The site on this bacterial DUF3805 domain-containing protein posed a problem of mixed chemistry. A helix and the loop following it offered a small nonpolar patch amid acidic side chains. A binder had to cover that patch while accommodating carboxylates, which are costly to pull out of water unless they receive hydrogen bonds or a countercharge in return.

The target sequence was: MSFPQLDMSHPIFRDYTWELDVVPPWRVEDCEHCLEFTQPESAGAVHISGAWKSNGVVSETEMLSQVTEHCSDDAEPEKVRCGAFAGYVAEYVDWQEGTFWKKWFVARGRSLLFISYNCPQGDEDFETEEVTSLLSSLRSK

The starting binder, a nanobody of 113 residues, was: DVQLVESGGGLVQPGGSLRLSCAASESNFSKLLMAWYRQGPGEQRELVAVIYPKGTAHYADSVKGRFTISRDNAKNMVYLLMSNLRPEDTAVYYCNRRRSGPWGQGTQVTVSS

Computed backbone of the complex, before any changes:
């Protein structure tokens, strides 16, 4: 479930079907299965990966199913917009790891994005505004 | 994992109503999300509704306003009240905690004149 990554130029990152602004001090690293976004002295990291639906547009039910599959049972989804993409966000703490997770499952047309932010528990408010700002530049190509 | 048994399906005419039931054997039922899925002939299984431990519910657009999911934590039961049924609602209905978990037998709902 991956799309070819065609261009990782500063300050705009582009994939085949979407792009976002990577404004300093954000840095992006291409990992095997996702893109990792970090800031200097950050508490955590943002990861983005995407999928392209071959048949029809991505539905709200498909995004909601991602929440039920990938978040804890008490992580209730809320509707959210990240730039041109819309869907659901949920957050929870993995008590065994001591990790705070925030996960977005957002789409536009046939493009579905899987976005997460994680950090040590207790640090969850450290860079909330910066993460929100990063994600606000998401747009479809 | 949760062991789940679905019941309450049947044959109904368009516009009719049914109430599906799901009995859970899991002792921590009140802390689990629960969901209804359905699979029509030749189709993939799709999420219909989900209910969270605190009672918040979400629905597929195709059933919003017609279906109501509910739970009874004292009895370890989940329900799906289906109203204004359409031929497109014809499917085997399953309850489950997650799509990735094991599936029960389901209960057949057929909407036909």
């Amino acid at each position: 479930m991956s799309f070819p990554q065609l261009d990782m130029s500063h300050p705009i990152f582009r994939d085949y079907t979407w792009e976002l602004d990577v404004v300093p001090p954000w840095r992006v690293e291409d990992c095997e299965h996702c893109l990792e976004f970090t800031q200097p002295e950050s508490a955590g990291a943002v990861h983005i990966s995407g999928a392209w639906k071959s048949n029809g547009v991505v539905s709200e039910t498909e995004m909601l199913s991602q929440v039920t599959e990938h978040c804890s049972d008490d992580a209730e989804p809320e509707k959210v917009r990240c730039g041109a993409f819309a869907g659901y966000v949920a957050e929870y703490v993995d008590w065994q790891e001591g990790t705070f997770w925030k996960k977005w499952f957002v789409a536009r047309g046939r493009s579905l994005l899987f976005i997460s932010y994680n950090c040590p528990q207790g640090d969850e408010d450290f860079e909330t505004e910066e993460v929100t700002s990063l994600l606000s530049s998401l747009r479809s190509k | 994992d949760v062991q789940l048994v679905e019941s309450g399906g049947g044959l109904v005419q368009p516009g009719g109503s049914l109430r599906l039931s799901c009995a859970a054997s899991e002792s921590n039922f009140s802390k689990l999300l629960m969901a209804w899925y359905r699979q029509g002939p030749g189709e993939q299984r799709e999420l219909v509704a989900v209910i969270y431990p605190k009672g918040t519910a979400h629905y597929a657009d195709s059933v919003k306003g017609r279906f109501t999911i509910s739970r009874d934590n004292a009895k370890n039961m989940v329900y799906l009240l289906m109203s204004n049924l359409r031929p497109e609602d014809t499917a085997v209905y399953y309850c489950n905690r997650r799509r990735s978990g094991p599936w029960g037998q389901g209960t057949q709902v057929t909407v036909s004149s």

All structures and effects described here came from computation, and none from experiment. Numbering runs sequentially along each chain and follows no antibody scheme. Each mutant was made from, and compared with, the best design up to that point, called the parent sequence.

In the starting model, the nanobody's framework and CDR2 lay against the target helix around Leu64 and Thr68, with CDR2 extending to the loop at Glu76 and Pro77. CDR1 met the target's Asp73, and CDR3 reached both Asp73 and Glu69.

L33N was likely a large setback. In the parent sequence, Leu33 of CDR1 packed against the target's Thr68 and Asp73, and its backbone hydrogen-bonded to Asp73. The mutant could not be placed reliably on the target. Asparagine retains that backbone group, so the problem was probably the exchange of a nonpolar side chain for a shorter, polar one.

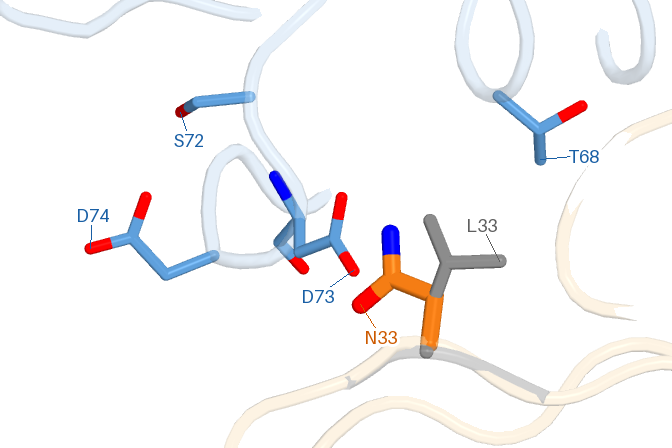
L33N laid onto the parent's pose near target Thr68 and Asp73, with the old side chain gray, the new one orange and target residues blue. These views use one predicted model apiece and draw its polar contacts as dashes; the text follows the consensus of the predictions, so the two can differ.

R98S probably bound far more loosely than the parent sequence. Arg98 of CDR3 had hydrogen-bonded to the target backbone at Thr68, Glu69 and Cys71, packed against Glu69 and formed a salt bridge with Asp73. Carbonyls exposed at the end of a helix make a natural home for a cation. Serine has neither the charge nor the reach, and no dependable complex emerged.

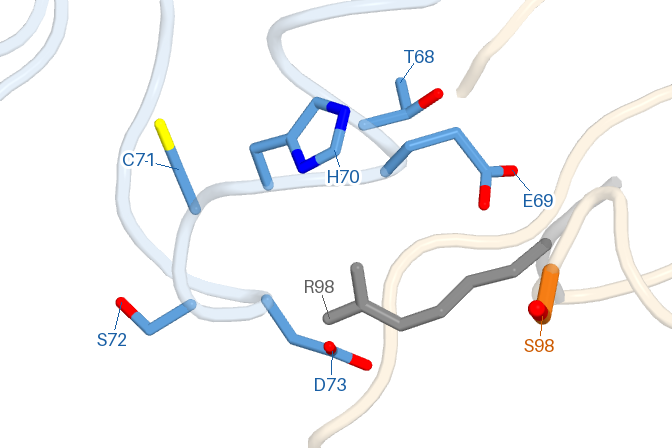
R98S overlaid on the parent's pose, with target Thr68, Glu69, Cys71 and Asp73.

The predicted interaction of R98L lost much of the parent's strength, and its position on the target was uncertain. Leucine could mimic the greasy stem of arginine, but its side chain can neither donate hydrogen bonds nor pair with the target's Asp73. Nonpolar bulk alone was apparently insufficient.

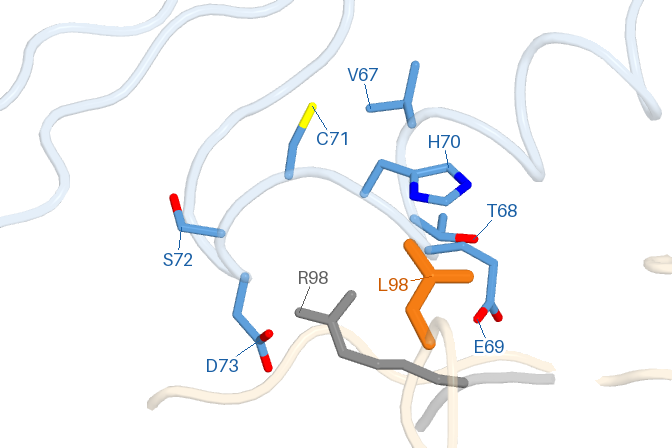
R98L superimposed on the parent's pose beside the target segment from Val67 to Asp73.

With Y52V, predicted affinity fell sharply. Tyr52 of CDR2 had rested against Asp73, Glu76 and Pro77 in the target loop. Aromatic rings pack well on proline, and valine was probably too small to span this surface. The mutant had no convincing binding arrangement.

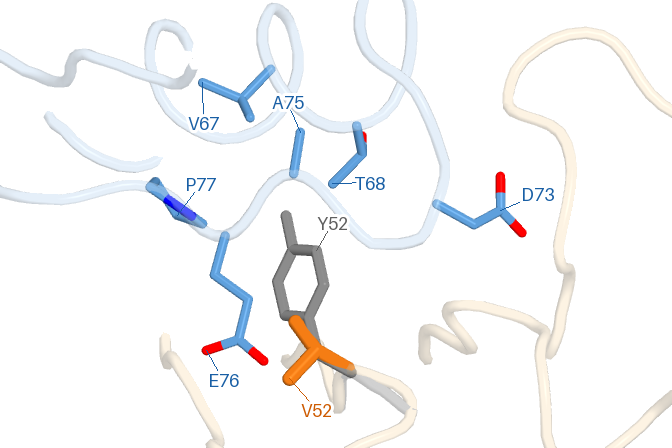
Y52V placed on the parent's pose, with target Asp73, Glu76 and Pro77.

V50Y badly hurt modelled binding. Val50 of CDR2 had sat against Leu64 and Thr68 on the target helix. No trustworthy complex showed where the tyrosine went, but a plausible reading is that its long, rigid ring could not fit where the two proteins approached closely.

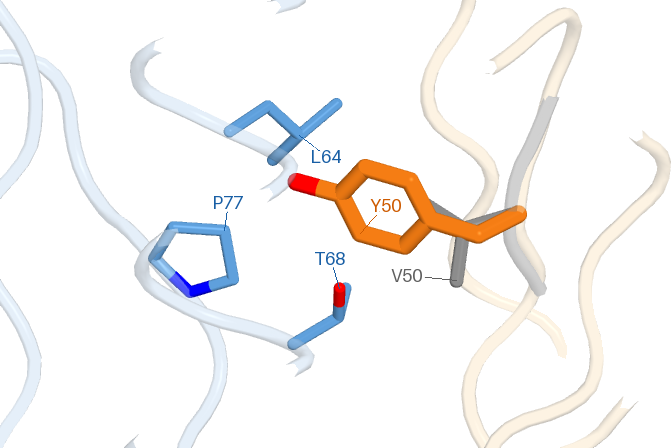
V50Y overlaid on the parent's pose near target Leu64, Thr68 and Pro77.

L33F was likely a severe setback, leaving the binding geometry unresolved. Phenylalanine preserved the nonpolar character of the leucine that had touched the target's Thr68 and Asp73. Together with the asparagine result, this suggested that size and shape mattered as well as polarity.

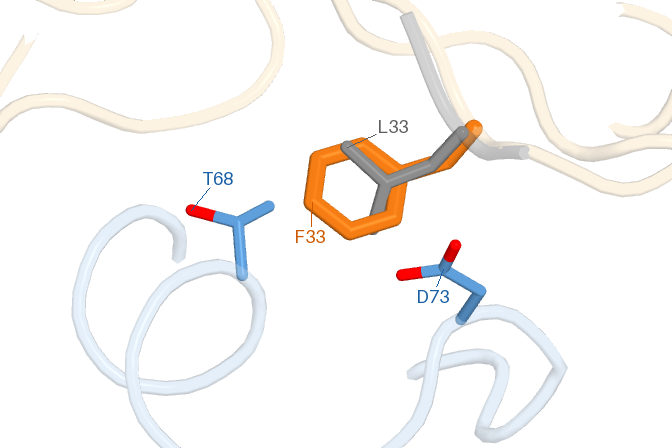
L33F with target Thr68 and Asp73.

L33Q was probably much looser than the parent sequence and also lacked a credible placement. Glutamine is close to leucine in volume, but ends in an amide that needs hydrogen-bond partners. The surface formed by the target's Thr68 and Asp73 seemed to prefer a compact, branched hydrocarbon.

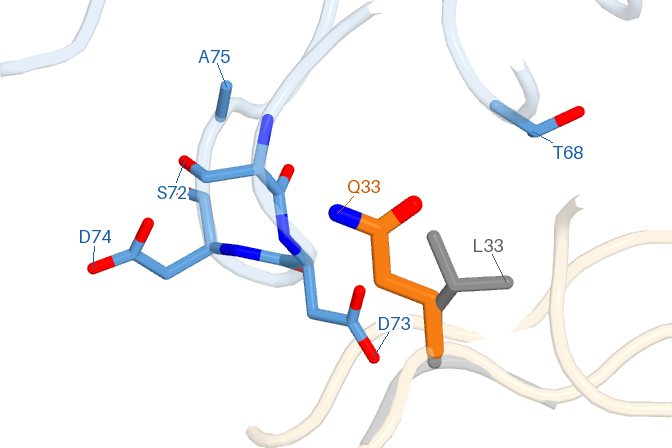
L33Q superimposed on the parent's pose near target Thr68, Asp73 and Asp74.

The modelled interaction of R98G weakened greatly, with no reliable complex to inspect. Glycine removed the entire side chain that had engaged the target's helix end and Asp73, and may also have made CDR3 more flexible. As with serine and leucine, the missing positive charge was a likely cause.

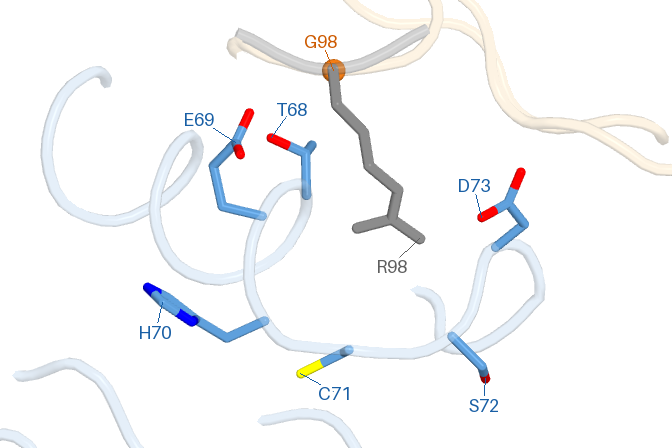
R98G laid onto the parent's pose, with target Thr68, Glu69, Cys71 and Asp73.

For R98K, predicted affinity improved over the parent sequence. Lys98 kept the hydrogen bonds to the target backbone at Thr68 and Cys71, the packing on Glu69 and the salt bridge with Asp73, while giving up the bond to the Glu69 backbone. This supported the idea that the position needed a cation on a long stem. The contacts did not explain the gain, though lysine's smaller head may have fitted more easily. R98K was carried forward.

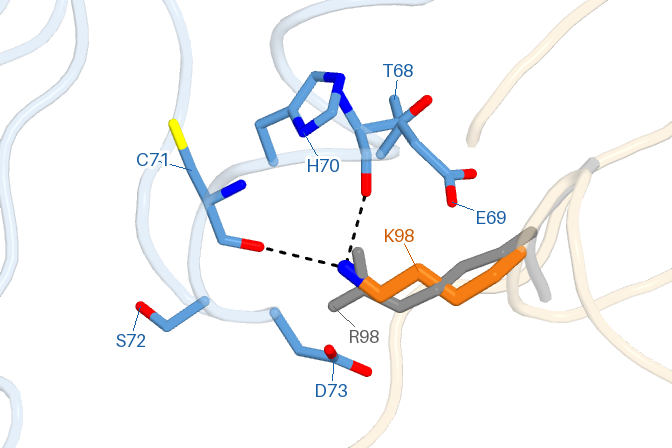
R98K beside target Thr68, Glu69, Cys71 and Asp73.

H58F helped computed binding. His58 of CDR2 had packed against the target's Leu64 and Pro77, and Phe58 touched the same residues. Both partners are nonpolar, so a ring without histidine's polar nitrogens was probably cheaper to bury against them. H58F joined R98K in the parent sequence.

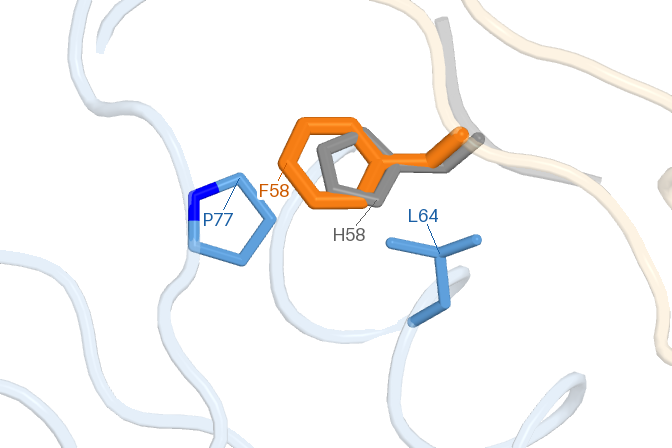
H58F with target Leu64 and Pro77.

Y52L was likely a major setback, and the mutant could not be positioned with any certainty. Leucine is larger than the valine tried earlier, yet it too failed to replace tyrosine against the target's Asp73, Glu76 and Pro77. The broad ring, its hydroxyl or both may have been needed, but these mutants could not separate the possibilities.

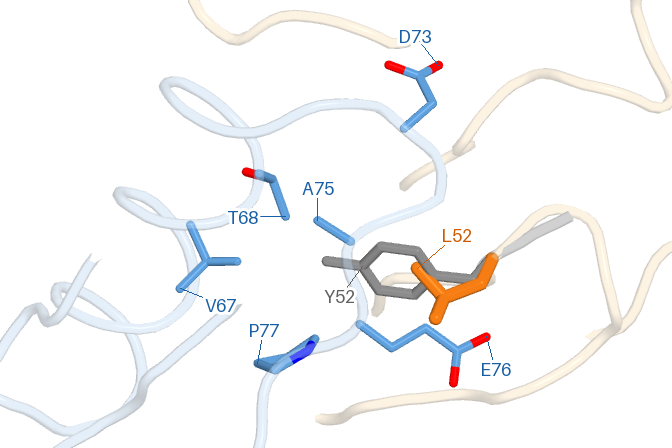
Y52L overlaid on the parent's pose near target Asp73, Glu76 and Pro77.

K31R was probably indistinguishable from the parent sequence. Lys31 of CDR1 only grazed the target's Asp73, and arginine did the same. Exchanging one cation for another at the rim of the interface apparently changed little, and the substitution was not kept.

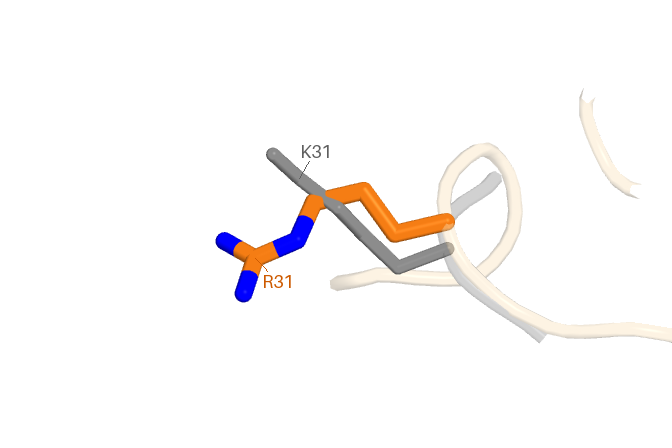
K31R, with no target residue near enough to be drawn.

The predicted interaction of G101D gained strength over the parent sequence. Neither glycine nor aspartate at this CDR3 position made lasting contact with the target. Elsewhere, the binder's Val50 lost its packing on target Thr68, its Ala60 left target Thr61, and its Lys98 lost the hydrogen bond to the Thr68 backbone. These changes did not account for the improvement. Aspartate may have restrained CDR3 in a useful shape, but that is conjecture. G101D was carried forward with R98K and H58F.

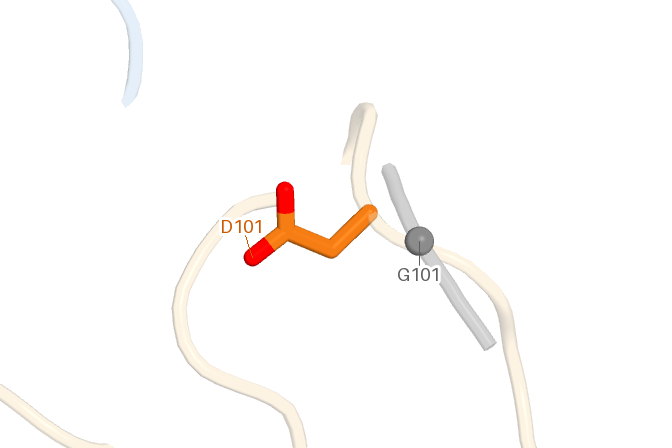
G101D, with no target residue within drawing range.

With F58D, predicted affinity dropped steeply. Asp58 still touched the target's Leu64 but no longer reached Pro77. The binder's Val50 also lost contact with Leu64, and its Tyr52 with target Asp73. A short carboxylate on a nonpolar patch, in an already acidic site, was probably unfavorable enough to disturb its neighbors.

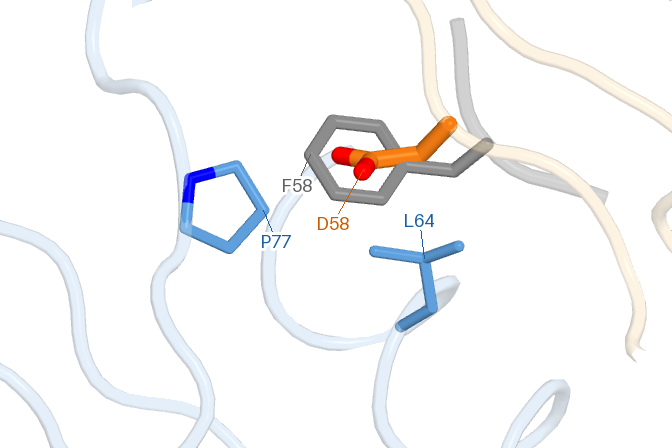
F58D with target Leu64 and Pro77.

S100A greatly hurt modelled binding. Ser100 of CDR3 had hydrogen-bonded to the target's Glu69 through both its side chain and its backbone, whereas Ala100 held no persistent contact. The nanobody shifted: its Leu47 and Val50 left target Leu64, and its Phe58 left Pro77. Its Tyr59 backbone and Asp61 gained hydrogen bonds to target Thr61, and its Lys64 paired with target Glu60, but these did not compensate. The small hydroxyl seemed to help hold the whole binder in register.

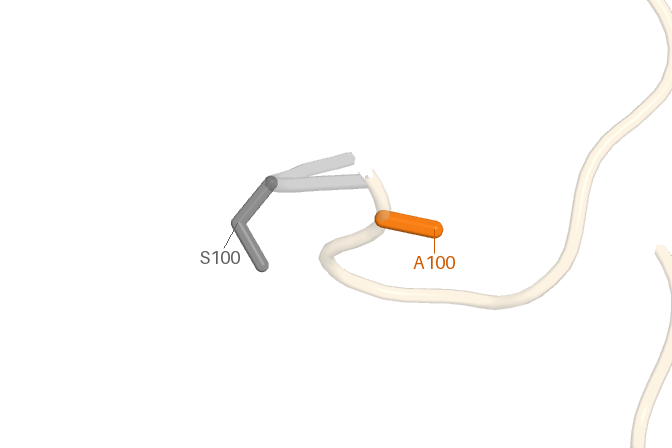
S100A, with the parent binder laid onto the mutant's pose and no target residue close enough to draw.

R99T was likely a large setback. Arg99 of CDR3 had hydrogen-bonded to the target's Glu69 through its backbone, while Thr99 merely brushed Asp73 in a displaced complex. The binder's Leu32 gained packing on target Asp73 and Asp74. Its Leu33 traded the original Asp73 hydrogen bond for one between backbones and left target Thr68, and its Leu47 left target Leu64. Threonine's branching near the backbone may have reshaped CDR3, or the lost charge may have reduced attraction to this acidic surface.

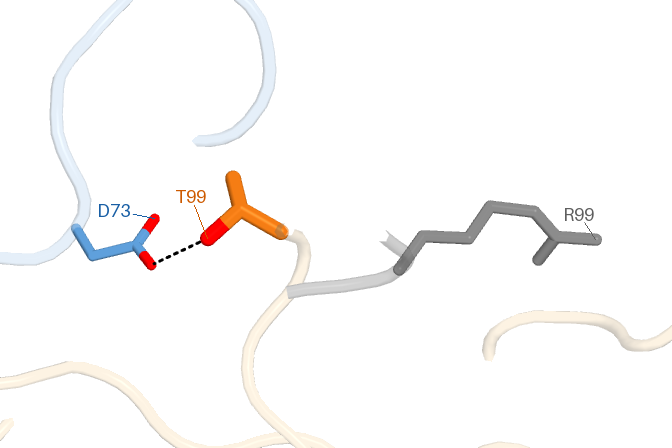
R99T near target Asp73, with the parent binder laid onto the mutant's pose.

V50L probably bound about as tightly as the parent sequence. Val50 had packed on the target's Leu64, and Leu50 packed on Thr68 instead. The binder's Leu47 gained contact with target Thr61, and its Lys98 with Thr68. The position seemed to tolerate a slightly larger aliphatic group, unlike tyrosine, but the rearranged packing brought no clear benefit and valine stayed.

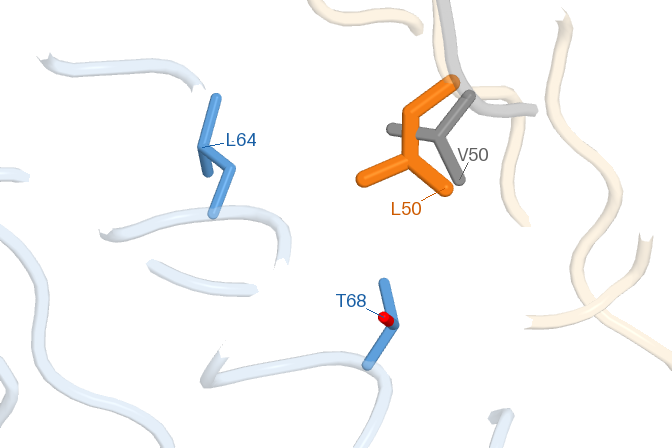
V50L beside target Leu64 and Thr68.

The modelled interaction of K31R, now tried in the parent sequence containing Asp101, kept about the same strength. Both lysine and arginine again made only glancing contact with the target's Asp73, consistent with a peripheral position, and lysine was retained.

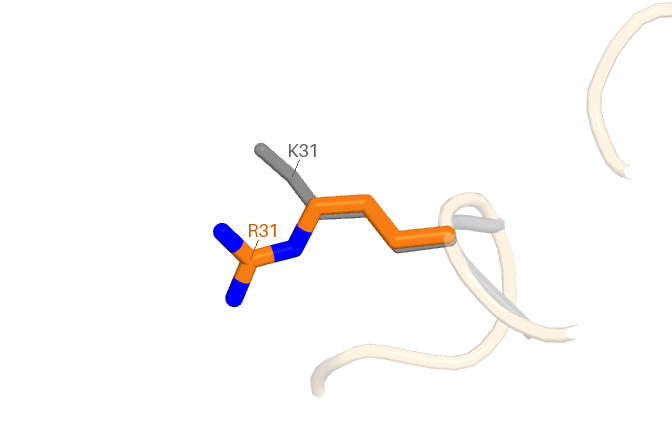
K31R in the Asp101 background, with no target residue near enough to show.

The best design overall was H58F+R98K+G101D, which was predicted to bind far better than the starting nanobody and had a confidently modelled interface. Its sequence was: DVQLVESGGGLVQPGGSLRLSCAASESNFSKLLMAWYRQGPGEQRELVAVIYPKGTAFYADSVKGRFTISRDNAKNMVYLLMSNLRPEDTAVYYCNRKRSDPWGQGTQVTVSS

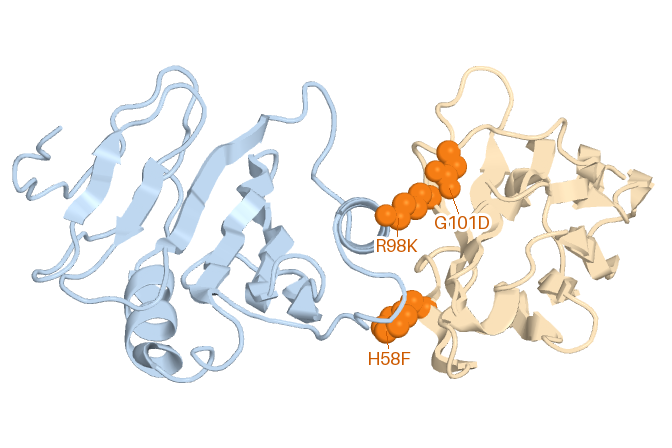
The final complex, with the target pale blue, the binder pale orange and side chains differing from the start as orange spheres.

The predictions favored a binder that covered the target's nonpolar patch with well-fitted side chains. That meant leucine at binder position 33 against Thr68 and Asp73, valine or leucine at 50 against the helix, tyrosine at 52 across the loop, and phenylalanine at 58 over Leu64 and Pro77. The binder's Leu47 also packed on the helix, and its Thr56 hydrogen-bonded to target Glu76, though neither was varied.

At the acidic end of the helix, the predictions favored a long cation at binder position 98, preferably lysine, with Arg99 and Ser100 retained to engage target Glu69. In the final model, Lys98 packed on Glu69 and bonded to its backbone, while the salt bridge to target Asp73 came from the binder's untested Arg97. Aspartate was preferred to glycine at 101 for reasons the contacts left unclear, and lysine and arginine served equally at 31. The changes to avoid were amides or an aromatic ring at 33, tyrosine at 50, aliphatic replacements at 52, a carboxylate at 58, uncharged residues at 98, threonine at 99 and loss of the hydroxyl at 100.